User: What surface of the Flavobacteriaceae energy transducer TonB does this 64-residue minibinder cover?

Target: MSEKITAYVNKNFNKDLGSELGLSGINRINILFQINTKGDIVNIQARAPHPKLEEEAKAIIKSLPKMQPGTQRGKPVNVNYALPIIFQVQN

Starting binder: SIKLTKEDIEFALKFMEKQVKKGNFIGVLKDADGKLIAELPEIPENPKEEFEEFKKKAEEYLKQ

The predicted pose of the binder on its target:
């Protein structure tokens, strides 16, 4: 589950956005969210060097394909994720 | 590759702590390559102890 989420974010993230925003070198985006008991993605937060990077990260998480809720003893549970993105901006 | 910083870890821990306090115990912290650093288990027998272990794993990551 979480391995596929990381791959999805890395595949869809617009890495050119960093250079377009005037950033350089190593850049970090911290993405936080929850998959609730219904399989919905909620409580999305992002921290990045620029608000447009935060918006891009949140949009990618919102665009995730349908997710299965986590289960505990056969019952659905909320699952919290902290997923970093770290990338080199090319100039 | 590129290692998470203390600030990255602290941001994640603050989020996870808020969720644990609300009763949402299950959590996953990954590094930038998608490798597992720490997770909170599905069924916490002792939520406080389990969260302290989660923090310890994250702190051990920073020391490597």
């Amino acid at each position: 589950m979480s391995e596929k989420i990381t791959a999805y974010v890395n595949k869809n993230f617009n890495k050119d956005l960093g250079s377009e925003l005037g950033l350089s070198g190593i850049n970090r985006i911290n993405i936080l969210f929850q998959i609730n008991t219904k399989g919905d993605i909620v409580n999305i937060q992002a921290r990045a060097p620029h608000p447009k990077l935060e918006e891009e990260a949140k949009a990618i998480i919102k665009s995730l394909p349908k997710m299965q809720p986590g289960t505990q003893r056969g019952k659905p549970v909320n699952v919290n994720y902290a997923l970093p993105i770290i990338f080199q901006v090319q100039n | 590759s590129i290692k998470l910083t203390k600030e990255d870890i602290e941001f994640a821990l603050k989020f996870m702590e808020k969720q644990v306090k609300k009763g949402n115990f299950i959590g996953v912290l990954k590094d930038a390559d998608g490798k597992l650093i720490a997770e909170l288990p599905e069924i916490p027998e002792n939520p406080k102890e389990e969260f302290e272990e989660f923090k310890k794993k994250a702190e051990e990551y920073l020391k490597q």

Advisor: It mainly covers a set of beta strands. Binder residues I26, V28 and K30 pair their backbone with target N80 and A82. The binder's first helix lies across target N30, L32 and R47, while its N-terminal loop reaches target I26, R28, P84 and I86. All structures and binding outcomes here are computed predictions, not measurements. Each mutant is compared with the baseline, the best binder so far.

User: What does F15E+K30R do?

Advisor: It leaves predicted binding about the same. Binder E15 keeps the ring's contact with target L32 but trades F33 and N80 for a hydrogen bond to target Q45. Binder R30 still bonds to target S2 and packs against S2 and E3, giving up target A82 and L83. Gains and losses may cancel, and the starting binder remains the baseline.

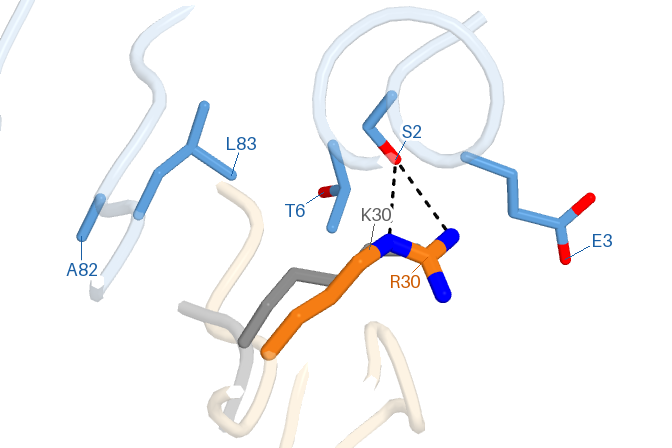
K30R is shown with the old side chain gray, the new one orange and target S2, E3, A82 and L83 blue. Only one of the repeated predictions is pictured each time, with dashes for its possible hydrogen bonds; the discussion ignores those that don't recur across predictions.

User: And F15V+K30Y, at the same positions?

Advisor: This mutant comes out behind in the prediction, with no reliable placement on the target. Valine may be too short to reach target L32, F33 and N80 as phenylalanine does, or tyrosine may fit poorly beside target S2. The two effects cannot be separated.

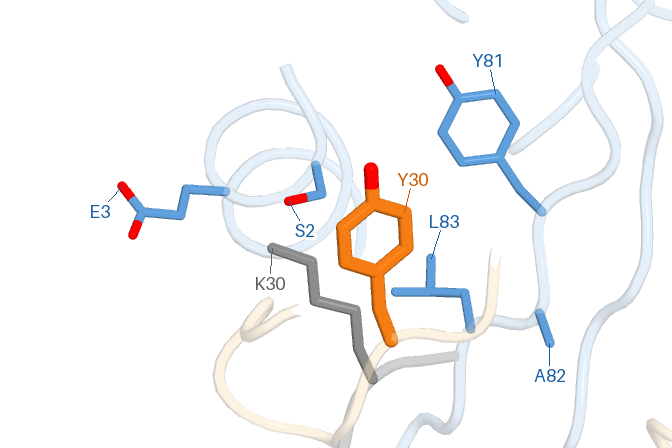
K30Y appears beside target S2, E3, Y81, A82 and L83.

User: How does F11E+K18E fare?

Advisor: It is predicted to diminish binding, and its position becomes uncertain. In the baseline, binder F11 rests against target N30, L32 and R47, whereas binder K18 has no steady partner. Losing the ring's broad packing surface is therefore the likelier cause.

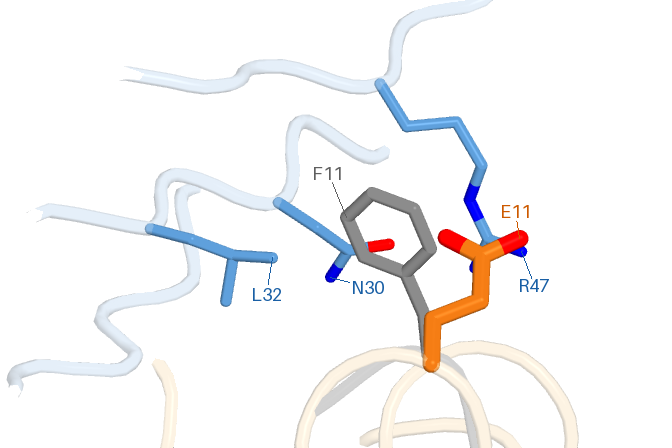
F11E is laid onto the earlier pose with target N30, L32 and R47.

User: What about V28N+I43Y?

Advisor: The pair falls behind in the prediction and finds no clear binding mode. Binder V28 normally pairs with target N80 and A82 and leans on Y81; asparagine is more polar and less suited to a strand, which could unsettle that pairing. Tyrosine might also crowd target Q72 and R73, where binder I43 sits.

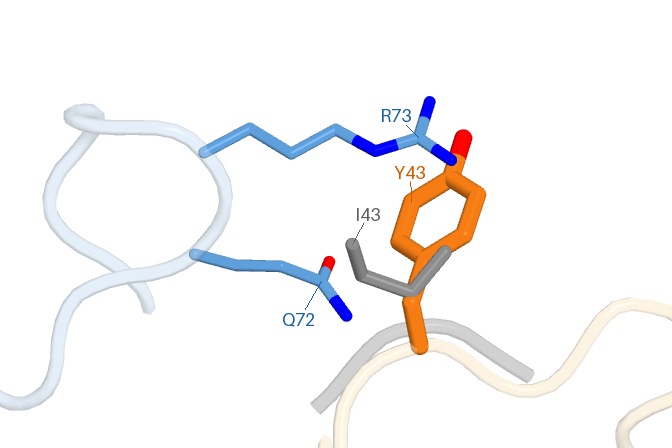
I43Y is drawn with target Q72 and R73.

User: What happens with K18E+I26A?

Advisor: These changes are predicted to boost binding. Binder A26 keeps the backbone bonds to target N80 and the contact with V79 but releases target V77, which binder E42 now touches. Binder D8 stops packing against target N30, and binder position 18 still has no steady contact. The smaller alanine may make room for the neighboring loop, though the charge reversal could also matter. Both changes enter the baseline.

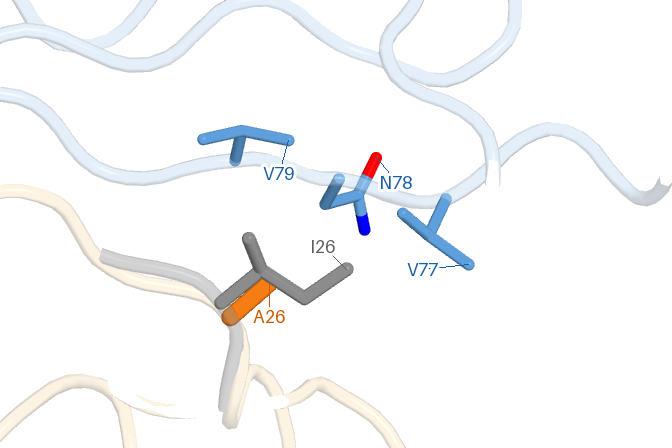
I26A is shown near target V77, N78 and V79.

User: How does E7Y+D31S compare?

Advisor: It comes out behind, without a dependable predicted pose. Binder E7 only grazes target R47, and binder D31 only grazes target P84, so direct contacts do not explain the result.

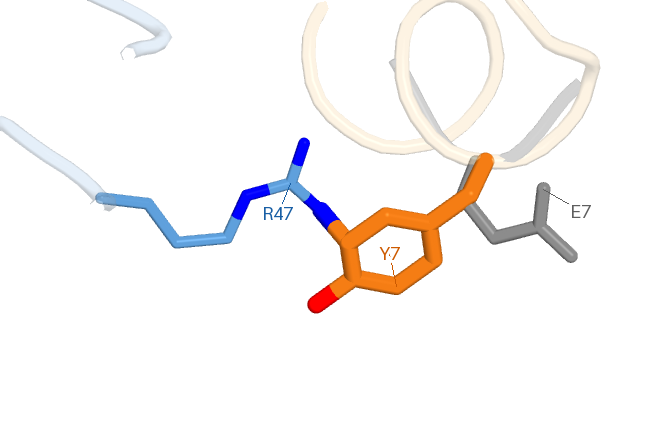
E7Y appears next to target R47.

User: What does K30N+A32V do?

Advisor: Binding is predicted to diminish. Binder N30 preserves lysine's hydrogen bond and packing with target S2, and binder V32 adds target P84 to alanine's contact with I86. These contacts offer no clear cause; touching more of the target does not guarantee a better design.

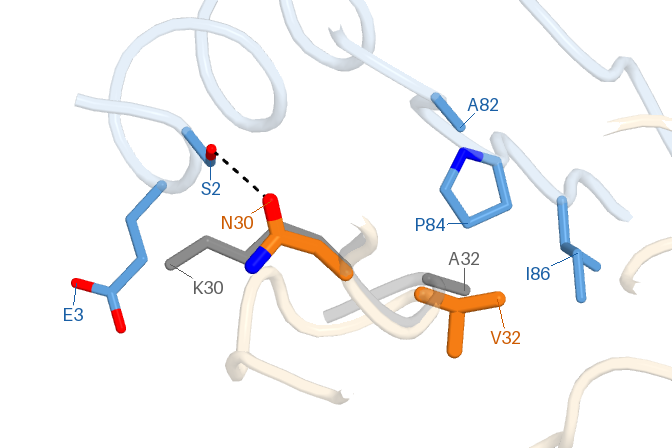
K30N+A32V is shown with target S2, E3, A82, P84 and I86.

User: And F11E+V28A?

Advisor: The prediction puts it behind, in a different pose. Binder residue 11 leaves target N30, L32 and R47 for R28. Binder residue 28 loses its pairing with target N80 and A82 and its contact with Y81, ending up against target S2. Removing hydrophobic bulk from both helix and strand may leave too little to hold the original alignment.

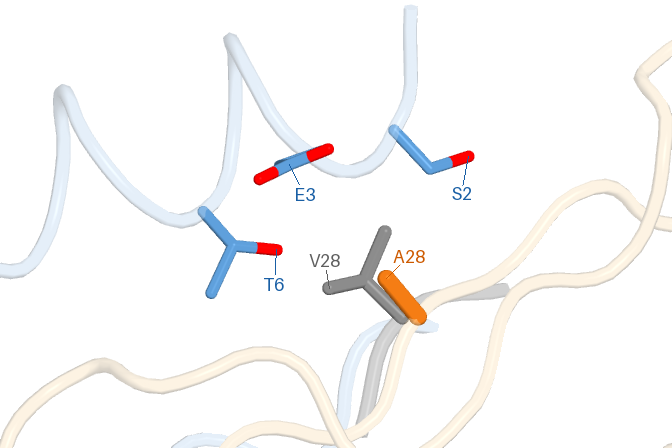
V28A is shown near target S2, E3 and T6, with the old binder laid onto the new pose.

User: What about A26L+E42I?

Advisor: This mutant comes out far behind in the prediction, and its placement is unresolved. Baseline A26 fits against target V79 while bonding to N80, and binder E42 meets target Q72 and V77. Leucine could crowd that junction, or the branched isoleucine could distort the loop that bonds to target Q72.

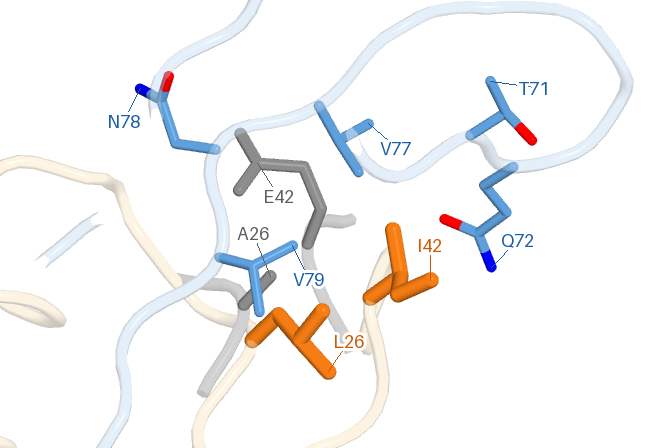
A26L+E42I is drawn with target Q72, V77, N78 and V79.

User: How does D8E+F15M fare?

Advisor: It is predicted to diminish binding. Binder D8 forms salt bridges with both target R28 and R47; the longer E8 retains R28 and the hydrogen bond to target N30 but loses R47. Binder M15 keeps target L32 while dropping F33 and N80. The missing salt bridge is a plausible cause, since equal charge does not mean equal geometry, but neither change is isolated.

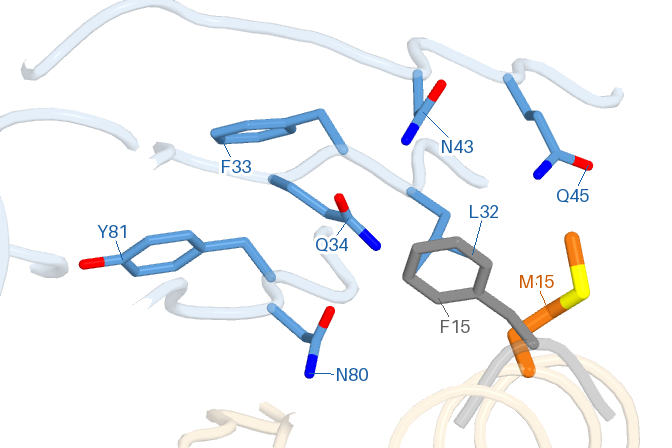
F15M appears among target L32, F33, Q45 and N80.

User: What happens with A12S+F15M?

Advisor: This pair comes out ahead in the prediction and joins the baseline. Binder M15 again touches target L32, and binder S12 only brushes target A82. Binder L29 gains contact with target A82, while binder F11 loses target L32 and binder M16 loses target Y81. The contacts do not clearly explain the gain, though flexible methionine may let the helix settle differently. Its presence here adds to the suspicion against D8E.

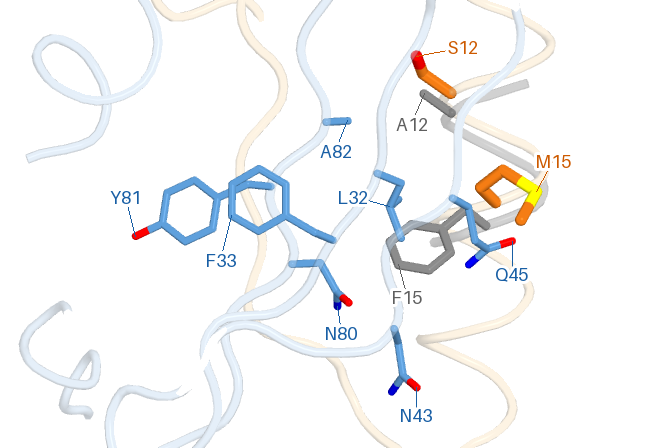
A12S+F15M is shown with target L32, F33, N80, Y81 and A82.

User: What does L29Q+A32M do?

Advisor: It is predicted to diminish binding sharply, leaving no trustworthy pose. Binder L29 and A32 make nonpolar contacts with target A82 and I86, respectively. Glutamine brings a polar group to the first, and methionine may be too large for the second, which would fit the earlier result with valine there.

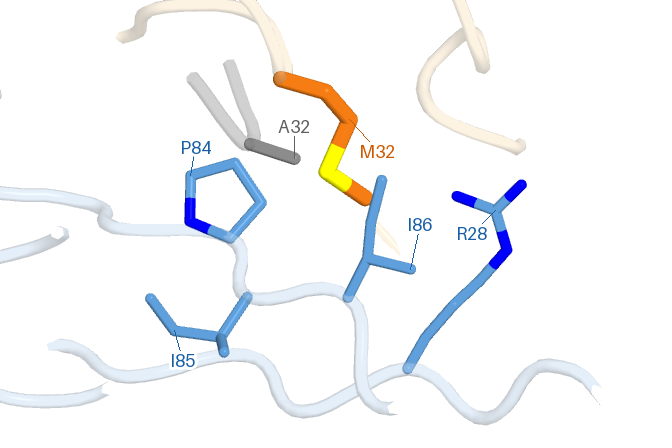
A32M is drawn beside target R28, P84, I85 and I86.

User: And K30H+G34D?

Advisor: It lands far behind in the prediction. Binder H30 retains lysine's contacts with target S2 and A82. Binder D34 presses against target E3 and T6, which glycine hardly reaches, and hydrogen-bonds to T6. Placing a carboxylate near the acidic target E3 may be costly, or the loop may need glycine's backbone freedom.

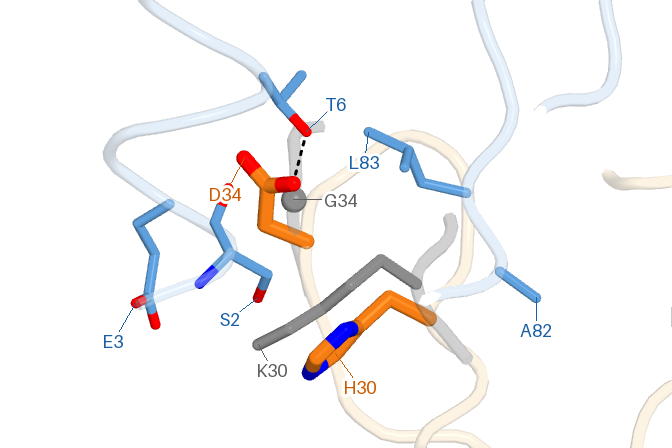
K30H+G34D appears with target S2, E3, T6 and A82.

User: How does L4Y+D8N compare?

Advisor: Predicted binding diminishes greatly, and no clear arrangement emerges. Neutral asparagine cannot make binder D8's salt bridges with target R28 and R47. Tyrosine may also overfill the spot binder L4 occupies against target P84 and I86. Either could account for the loss.

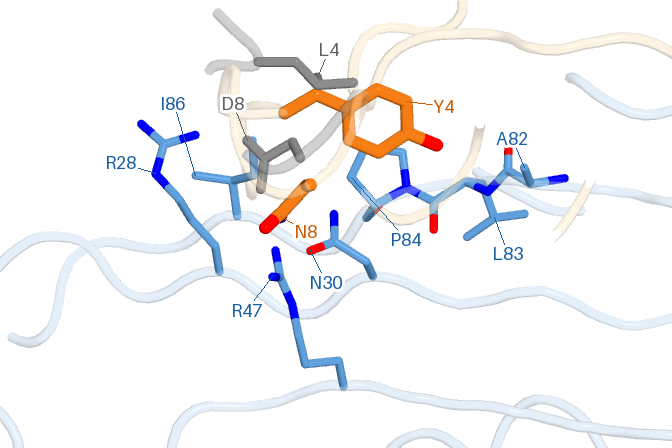
L4Y+D8N is laid onto the earlier pose with target R28, N30, R47, P84 and I86.

User: What about K3V+L4R?

Advisor: The prediction places it far behind, with its docking uncertain. Binder K3 bonds to target R28 through its backbone, which valine could in principle do too. L4R looks more suspect, because it puts a positive charge on the nonpolar patch at target P84 and I86, near target R28.

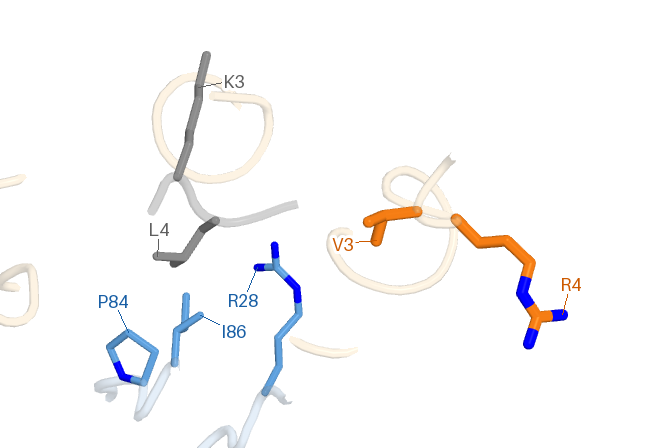
K3V+L4R is laid onto the earlier pose beside target R28, P84 and I86.

User: What happens with F11E+K30P?

Advisor: It is predicted to diminish binding. Binder E11 still lies against target N30 and R47. Binder P30 touches target S2, L83 and P84 but loses the hydrogen bonds to S2 and A82; proline has no backbone NH, so it may interrupt the strand pairing. Elsewhere, new bonds form to target N30 and S2, while bonds to target N78 and Q72 disappear, as does binder L29's contact with target A82.

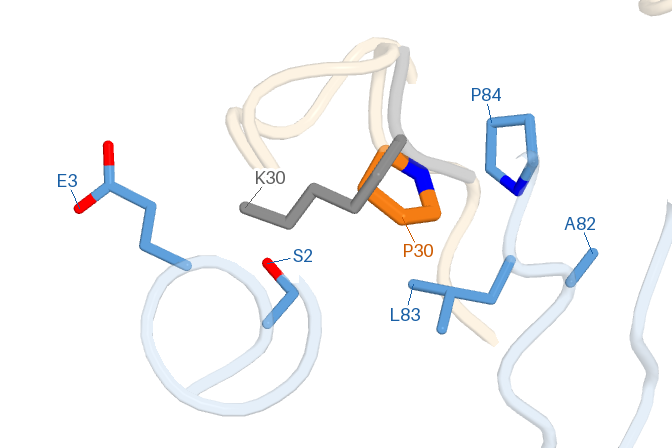
K30P is shown among target S2, A82, L83 and P84.

User: How does M15F+A26G fare?

Advisor: It comes out behind in the prediction. Restoring binder F15 recovers contacts with target F33 and N80. Binder G26 keeps the backbone bonds to target N80 but has no methyl group to rest on target V79, and binder N24 loses its bond to target N78. A looser loop, the returning ring or both may be responsible.

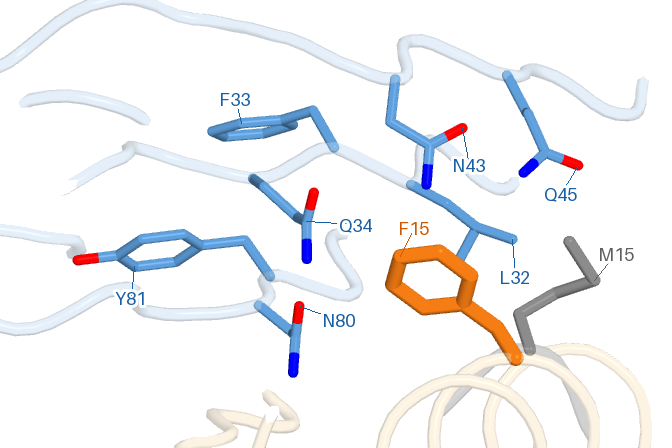
M15F appears with target L32, F33, Q34 and N80.

User: And S12I+N24I?

Advisor: These changes are predicted to diminish binding severely, with no settled pose. Binder N24 hydrogen-bonds to target N78 and, through backbone, to N80; isoleucine's side chain cannot form such bonds. At binder position 12, where serine just skims target A82, a larger branched residue might push the helix away.

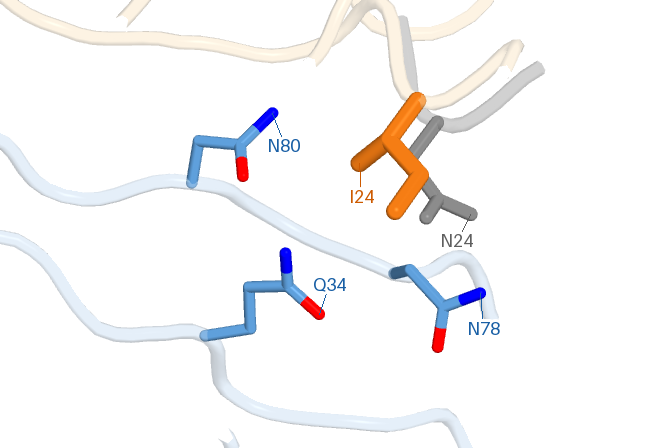
N24I is drawn near target Q34, N78 and N80.

User: What does F11Y+K30L do?

Advisor: It is predicted to boost binding and becomes the baseline. Binder Y11 keeps an aromatic ring against target N30 and R47. Binder L30 preserves the backbone pairing with target A82 and the packing on S2, but loses lysine's hydrogen bond to S2. Binder G34 gains a backbone bond to that serine, and binder L29 loses contact with target A82. Leucine may seat the strand's end better, and tyrosine may suit its polar neighbors, but neither earns the credit alone.

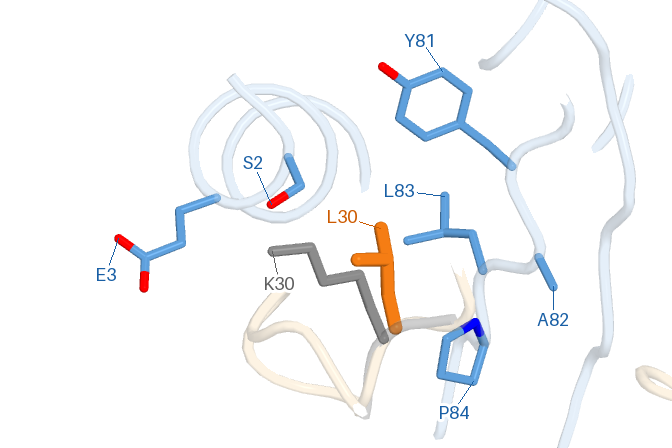
K30L is shown with target S2, E3, A82, L83 and P84.

User: Which design is best overall?

Advisor: The binder carrying F11Y+A12S+F15M+K18E+I26A+K30L, which comes out far ahead of the start in the prediction and has a confidently modelled interface.

Final binder: SIKLTKEDIEYSLKMMEEQVKKGNFAGVLLDADGKLIAELPEIPENPKEEFEEFKKKAEEYLKQ

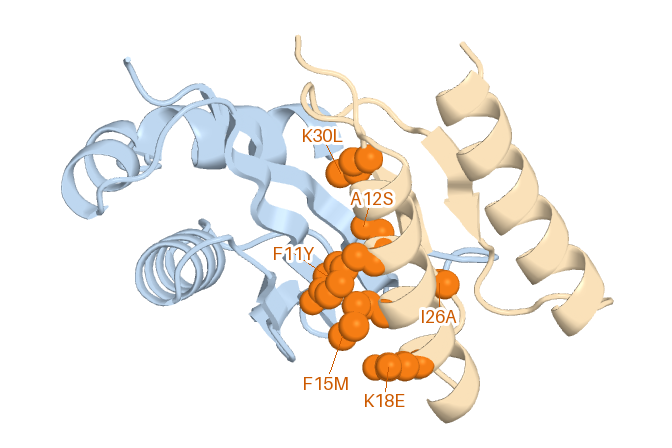
The final complex shows the target in pale blue and the binder in pale orange, with side chains that differ from the start as orange spheres.

User: What does this target want from a binder?

Advisor: The predictions favor backbone pairing with target N80 and A82 through binder positions 26, 28 and 30. Because changes come in pairs, side-chain preferences are inferences: a small alanine at 26 against target V79, a strand-forming valine at 28 against target Y81, and leucine at 30 beside target S2. Nearby, binder N24 supplies a polar partner for target N78.

On the binder's helix, they favor aspartate at 8 between target R28 and R47, an aromatic ring at 11 over target N30 and R47, a small residue at 12, and methionine at 15 on target L32. Leucine at binder position 4 covers target P84 and I86.

They disfavor neutralizing or lengthening binder D8, putting glutamate at 11, placing a charge or large ring at 4, and interrupting the strand with proline at 30. Added bulk at binder positions 12, 26 or 32 also accompanies weaker predicted binding, as does an acid at 34 facing target E3.